The site on this target, a WXG100 family type VII secretion target from Nocardioides, posed the problem of covering a long, largely nonpolar helical surface while accommodating the charged side chains scattered along it.

Target sequence: MTGYAVDLDLLLDTIDALARCEDACDDGLDRVGLRVRALHDTWSGRTAEAQASAQAEWEAGFALVREGLGDMRRAAATARANYLDAIDANVRMWSL

Starting minibinder, 83 residues: LKEILEILKLAELIRRFVKDPDAGFDKGLIKGLIHIVEFESPDSDPEEKKKLEELKKDLEKLSKEKDPEKKFKQLKKIYKKYQ

A model of the two together, with the target as the first chain:
């Protein structure tokens, strides 16, 4: 019984922390845009292809991490729901 | 650096509740973390830049690990190494 309560609280905290990390990835994407704009202001067009490639890699990095965090958060939410359903099913069986 | 380590810690914690080896912590997420390390490194001071380069190498090794149990064991070692 106590194991369920402790695990569910930690699981909820983990879900909330994952959501905050997703928000941090959005901030990272903003920072990529700022860096790219600064580079364009200071360099000739000959490196434009290299800057575009770097921008794409950095953007993909934050997007991939954000997507993986979202997947982890959704899996954790599903696990929590399953734990709650199992607890409820056991209560019904015990009552019958 | 701290943010990346937080993500690794959360991935290990979630393993306790989800048995799926692909519970969001897959090759794509590791690749994404490597790109973020590459993004952060140029603006970092020399000491932090060294840690980020070491972290990048650790993440590259982690991405090649196919055994889920070994993968998460390595993950735990990584985030503890840099605390």

All structures and binding effects described here were computed, and none was measured.

Initially, binder helix 1 laid Ile7, Leu10, Ile14 and Phe17 against the target, while helix 2 presented Leu29, Leu33, Ile36, Phe39 and several polar residues. Each mutant was compared with its parent, the best design up to that point. Residues belong to the binder unless marked as the target's.

## Mutant 1

p.Ala23Asp/p.Lys31Gly/p.Glu38Val scored far below the parent. Loop residue Ala23 had grazed target Met72 and Ala75, while on helix 2, Lys31 lay against target Leu64 and Glu38 near target Glu57. The mutant could not be placed reliably. A carboxylate beside nonpolar surface and a helix-loosening glycine were both plausible causes.

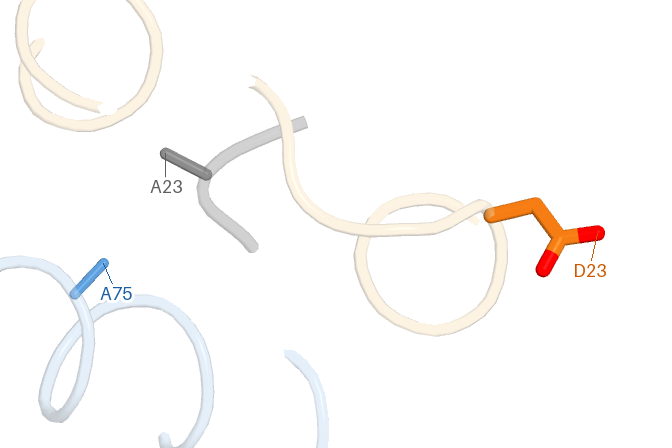
p.Ala23Asp overlaid on the parent's pose near target Ala75, with the old side chain gray, the new one orange and the target blue. Each close-up shows one of several predicted models, with close polar atoms joined by dashes; the text goes by what most predictions agree on, which may be fewer bonds.

## Mutant 2

The calculation strongly disfavored p.Leu10His/p.Ile14Val/p.Phe39Val. Leu10 had covered target Thr14, Ala17 and Leu18, and Ile14 target Met72 and Ala76. Phe39 had nestled among target Arg31, Val32, Arg35, Trp58 and Phe62. No trustworthy binding mode emerged, perhaps because both helices gave up nonpolar bulk at once.

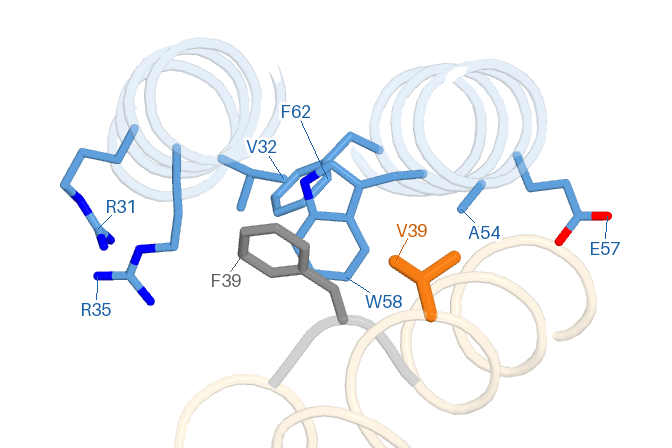
p.Phe39Val with target Arg31, Val32, Arg35, Trp58 and Phe62.

## Mutant 3

p.Phe17Lys/p.Leu33Ile/p.Phe39Tyr was predicted to be severely damaging. Phe17 had rested on target Asp7, Leu10, Leu11 and Tyr83, and Leu33 on target Val65. With no dependable pose, the added charge at 17, altered branching at 33 and extra hydroxyl at 39 all remained suspects.

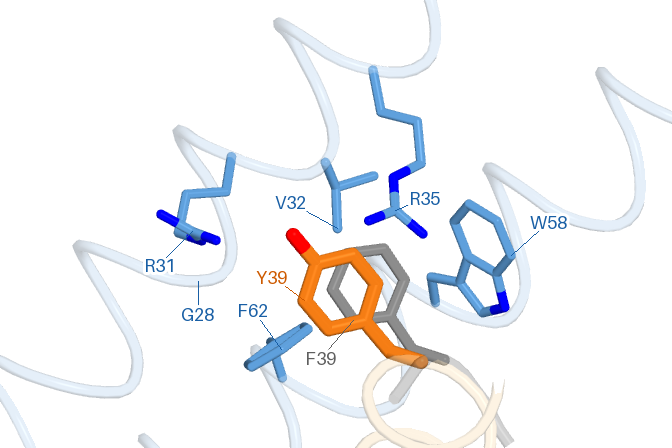
p.Phe39Tyr with target Gly28, Val32, Trp58 and Phe62.

## Mutant 4

With p.Leu10Val/p.Ala11Gly/p.Glu40Arg, the modelled interface deteriorated. Val10 kept target Ala17 and Leu18 but traded target Thr14 for Cys21, and Gly11, like alanine, only brushed target Met72. On helix 2, Arg40 lost the salt bridge from Glu40 to target Arg31. Charge reversal or a less stable helix 1 may have outweighed packing gained elsewhere.

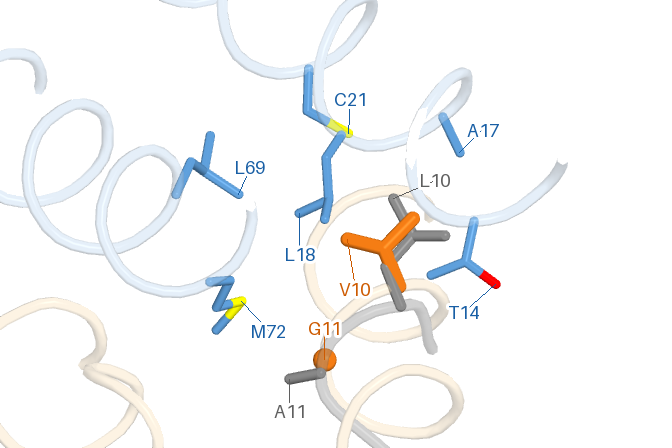
p.Leu10Val/p.Ala11Gly with target Ala17, Leu18, Cys21 and Met72.

## Mutant 5

p.Phe17Tyr/p.Phe39Trp/p.Glu40Phe was much less likely to bind, by the model. Tyr17 gained hydrogen bonds to target Asp7 but left target Leu10. Trp39 retained the neighbours of Phe39 without its backbone hydrogen bond to target Arg35, and Phe40 found no partner to replace the salt bridge. The larger indole may have fitted poorly, though the contacts hardly explained so large a drop.

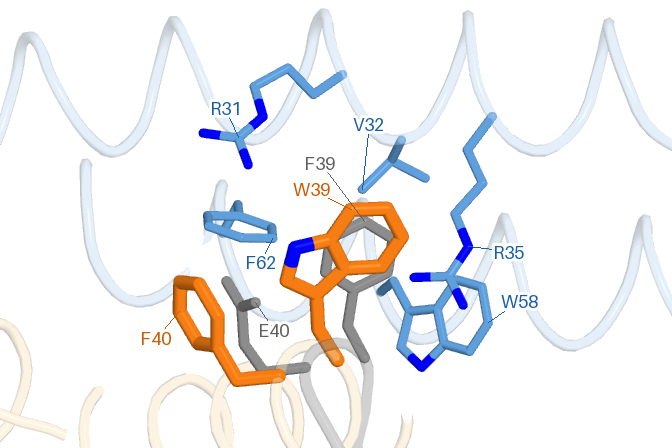
p.Phe39Trp/p.Glu40Phe with target Arg31, Arg35, Trp58 and Phe62.

## Mutant 6

p.Glu3Leu/p.Ile14Val/p.Pro42Leu scored above the parent and replaced it. On helix 1, Leu3 reached target Cys21 and Ala24, where glutamate had made no lasting contact. On helix 2, Leu42 met target Trp58, whereas proline had only skimmed target Arg35. This added nonpolar coverage probably outweighed the looser fit of Val14 and the loss of the Phe39 backbone hydrogen bond.

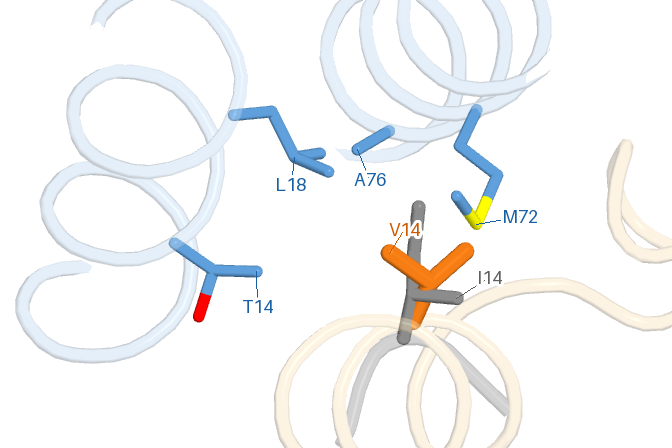
p.Ile14Val with target Thr14, Leu18, Met72 and Ala76.

## Mutant 7

p.Ala23Ile/p.Gly32Lys/p.Glu40Gln was disfavored by the calculation. Ile23 spread over target Asp71, Met72 and Ala75, while Gln40 gave up the bridge to target Arg31. On helix 2, Lys32 pressed against target Gly61 and Leu64, which glycine had only grazed, and His35 and Lys31 lost their contacts there. This suggested crowding where the helices ran close.

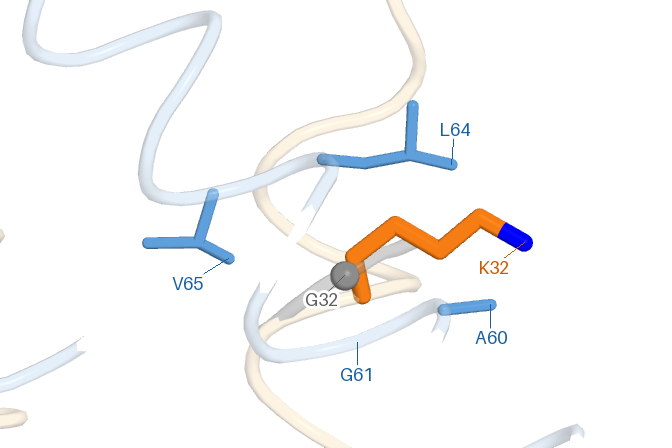
p.Gly32Lys with target Ala60, Gly61, Leu64 and Val65.

## Mutant 8

The modelled interface improved with p.Ile7Thr/p.Leu29Thr/p.Lys31Gln, which became the parent. Thr7 kept target Leu69 but released target Cys21, Thr29 eased off target Val65, and Gln31 left target Leu64. Meanwhile Leu3 shifted onto target Cys25 and Phe62, and Glu6 reached target Cys21. Smaller side chains may have let helix 1 settle differently, but no substitution could be credited alone.

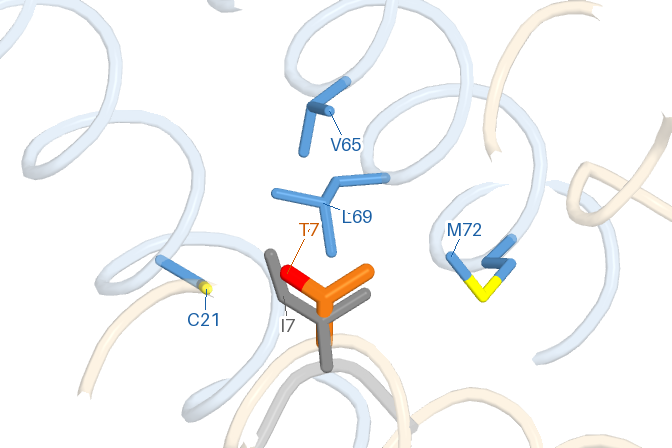
p.Ile7Thr with target Cys21, Val65, Leu69 and Met72.

## Mutant 9

p.Leu10Lys/p.Gly24Ile/p.Gly32His scored far below the parent. Lys10 stayed on target Ala17 and Leu18 but lost target Cys21. Where glycines had made glancing contact, loop residue Ile24 met target Met72, and His32 target Gly61 and Leu64. Charge on a nonpolar patch and bulk at 32 were likely costs.

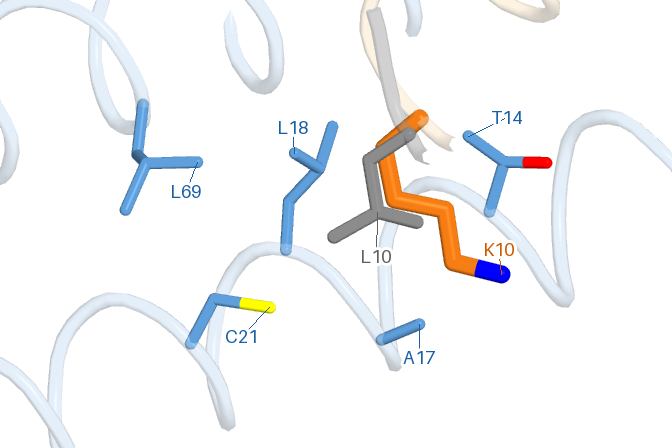
p.Leu10Lys with target Ala17, Leu18 and Cys21.

## Mutant 10

For p.Gly32Tyr/p.Leu33Tyr/p.His35Leu, the modelled interface deteriorated sharply. Along helix 2, Tyr32 leaned on target Gly61 and Leu64, Tyr33 kept target Val65, and Leu35 held target Glu57 but lost target Gly61. Distant packing by Leu3 and Asp43 also disappeared, as though the new rings had nudged the binder out of position.

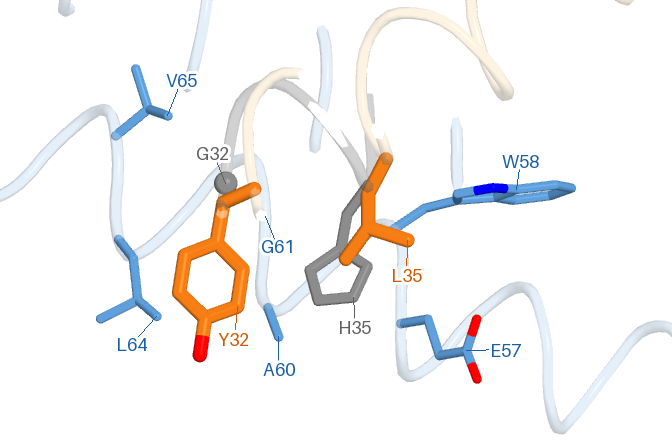
p.Gly32Tyr/p.His35Leu with target Glu57, Gly61, Leu64 and Val65.

## Mutant 11

p.Leu3Phe/p.Phe17Ile/p.Phe39Ile was heavily disfavored by the calculation. Phe3 reached more of the target than leucine had, but Ile17 packed only against target Leu11. Ile39 kept target Trp58 and Phe62 while losing target Arg31, Val32 and Arg35, and the Glu40 bridge broke. Isoleucine appeared too short to span what the rings had covered.

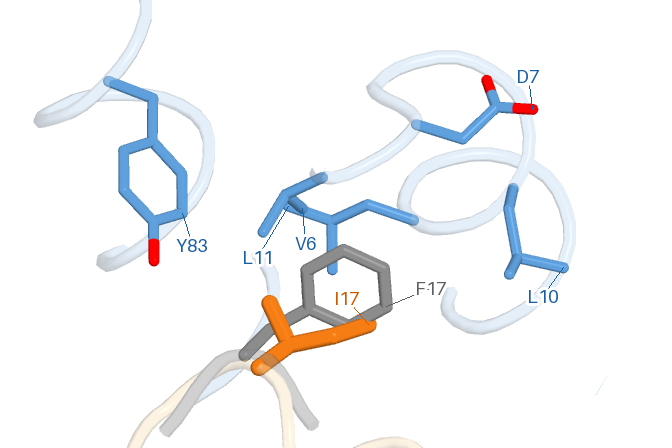
p.Phe17Ile with target Val6, Leu10, Leu11 and Tyr83.

## Mutant 12

p.Phe17His/p.Ile36Val/p.Asp43Ser was predicted to be tolerated, scoring about level with the parent, which was kept. His17 lost target Val6 and Leu10 but retained target Leu11 and Tyr83, hydrogen bonding to the latter. Val36 released target Val65, and Ser43, on helix 2, lost the salt bridge to target Arg35. Those contacts seemed dispensable in this combination.

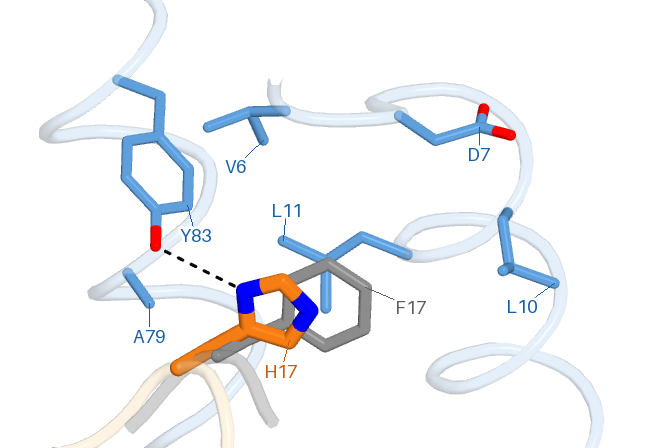
p.Phe17His with target Val6, Leu10, Leu11 and Tyr83.

## Mutant 13

By the model, p.His35Arg/p.Phe39His/p.Asp43Ser was less likely to bind. Binder Arg35 kept target Gly61 but lost target Glu57, His39 held only target Trp58 and Phe62, and Ser43 again lacked a partner. Since Ser43 had been tolerated in mutant 12, the smaller polar ring at 39 or the arginine at 35 was the likelier cause.

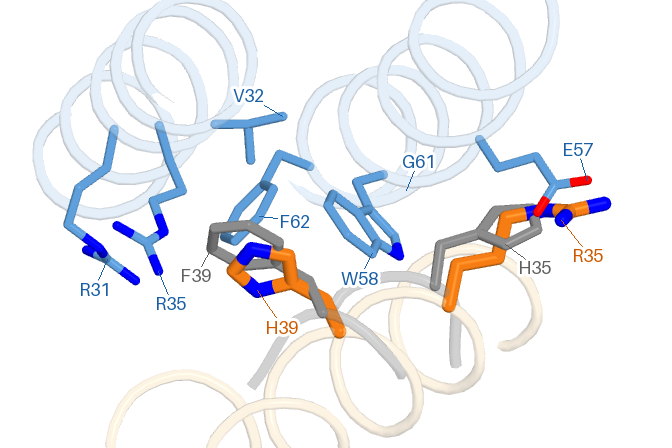
p.His35Arg/p.Phe39His with target Glu57, Trp58, Gly61 and Phe62.

## Mutant 14

p.Leu3Val/p.Phe17Tyr/p.Glu40Asp scored about the same as the parent and was not carried forward. Val3 touched target Ala24 instead of target Cys25 and Phe62. Tyr17 kept target Leu11 and Tyr83 and hydrogen bonded to the backbone of target Asp7, while the shorter Asp40 missed target Arg31. Tolerance of both tyrosine and the lost bridge pointed to Trp39 or Phe40 as the difficulty in mutant 5, although the parents differed.

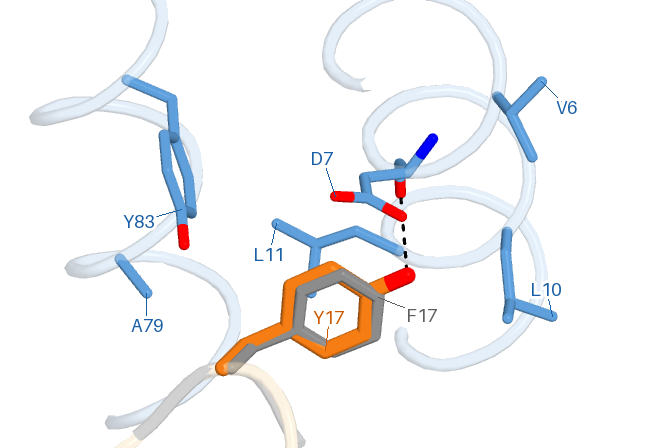
p.Phe17Tyr with target Asp7, Leu11 and Tyr83.

## Mutant 15

p.Thr7Ile/p.Ala23Leu/p.Thr29Leu was predicted to be damaging. Ile7 and Leu29 regained their original contacts, and Leu3 slid back to target Cys21 and Ala24, consistent with the threonines having allowed its shift. Leu23 covered target Asp71, Met72 and Ala75, but binder Asp26 now approached target Asp71, so repulsion may also have contributed.

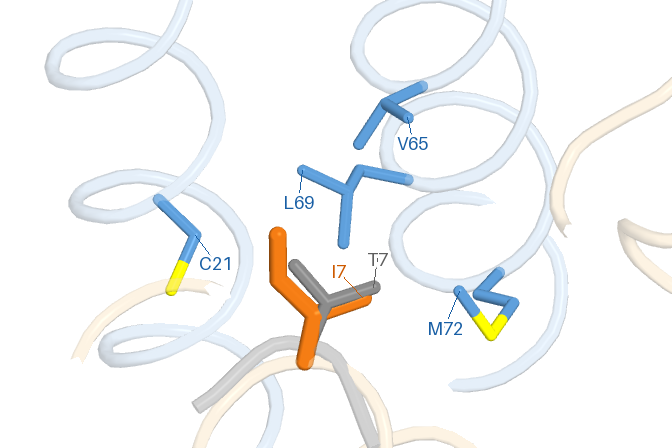
p.Thr7Ile with target Cys21, Val65, Leu69 and Met72.

## Mutant 16

p.Leu3Met/p.Phe25Asp/p.Leu33Tyr scored far below the parent. Met3 exchanged target Cys25 and Phe62 for target Ala24, and Tyr33 stayed on target Val65. In the loop, Asp25 abandoned the contact Phe25 had made with target Met72. Uncovering that methionine or enlarging residue 33 could have accounted for the decline.

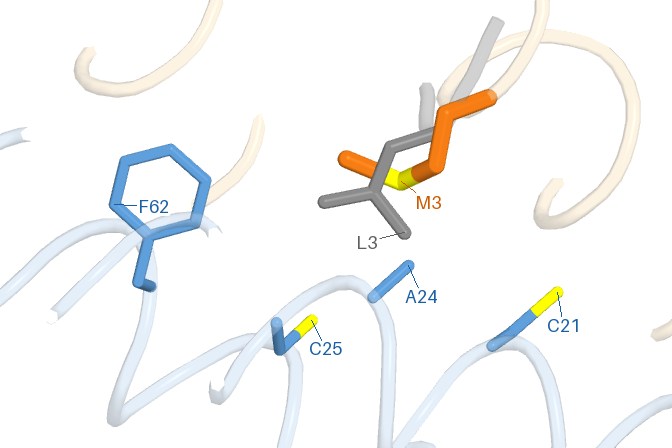
p.Leu3Met with target Cys21, Ala24, Cys25 and Phe62.

## Final design

The best design was mutant 8, which scored far above the start and had a confidently predicted interface. It carried p.Glu3Leu/p.Ile7Thr/p.Ile14Val/p.Leu29Thr/p.Lys31Gln/p.Pro42Leu.

Final sequence: LKLILETLKLAELVRRFVKDPDAGFDKGTIQGLIHIVEFESLDSDPEEKKKLEELKKDLEKLSKEKDPEKKFKQLKKIYKKYQ

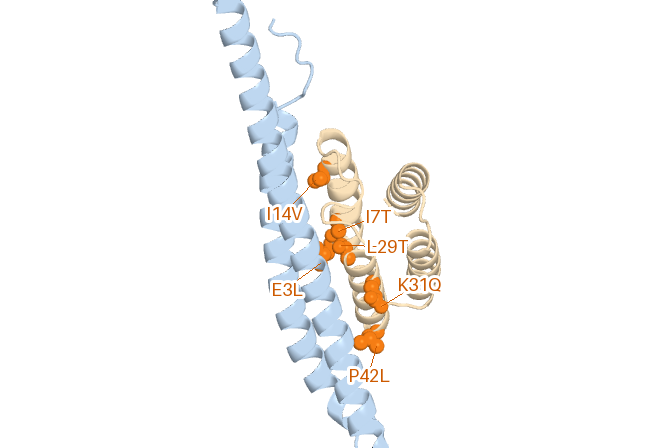
The final complex, with the target pale blue, the binder pale orange and side chains that differ from the start as orange spheres.

## What the predictions favored

Substitutions always came in groups, so preferences at single positions remained inferences. The predictions favored a ring near each end of the interface. Phe39 spanned target Arg31, Val32, Arg35, Trp58 and Phe62, and every mutant replacing it scored lower. Position 17, against target Leu11 and Tyr83, accepted phenylalanine, histidine or tyrosine.

Around these rings, the calculation favored leucines at 3, 10, 33 and 42, with Phe25 covering target Met72. It preferred modest size elsewhere: threonine at 7 and 29, alanine at 23, and glycine at 32 opposite target Gly61. Glu40 and Asp43 paired with target Arg31 and Arg35, though either bridge could be lost without a clear predicted penalty.

The predictions argued against introducing charge at 10, 17, 23 or 25, and against bulk at 23, 32 or 33, even where a larger side chain touched more of the target.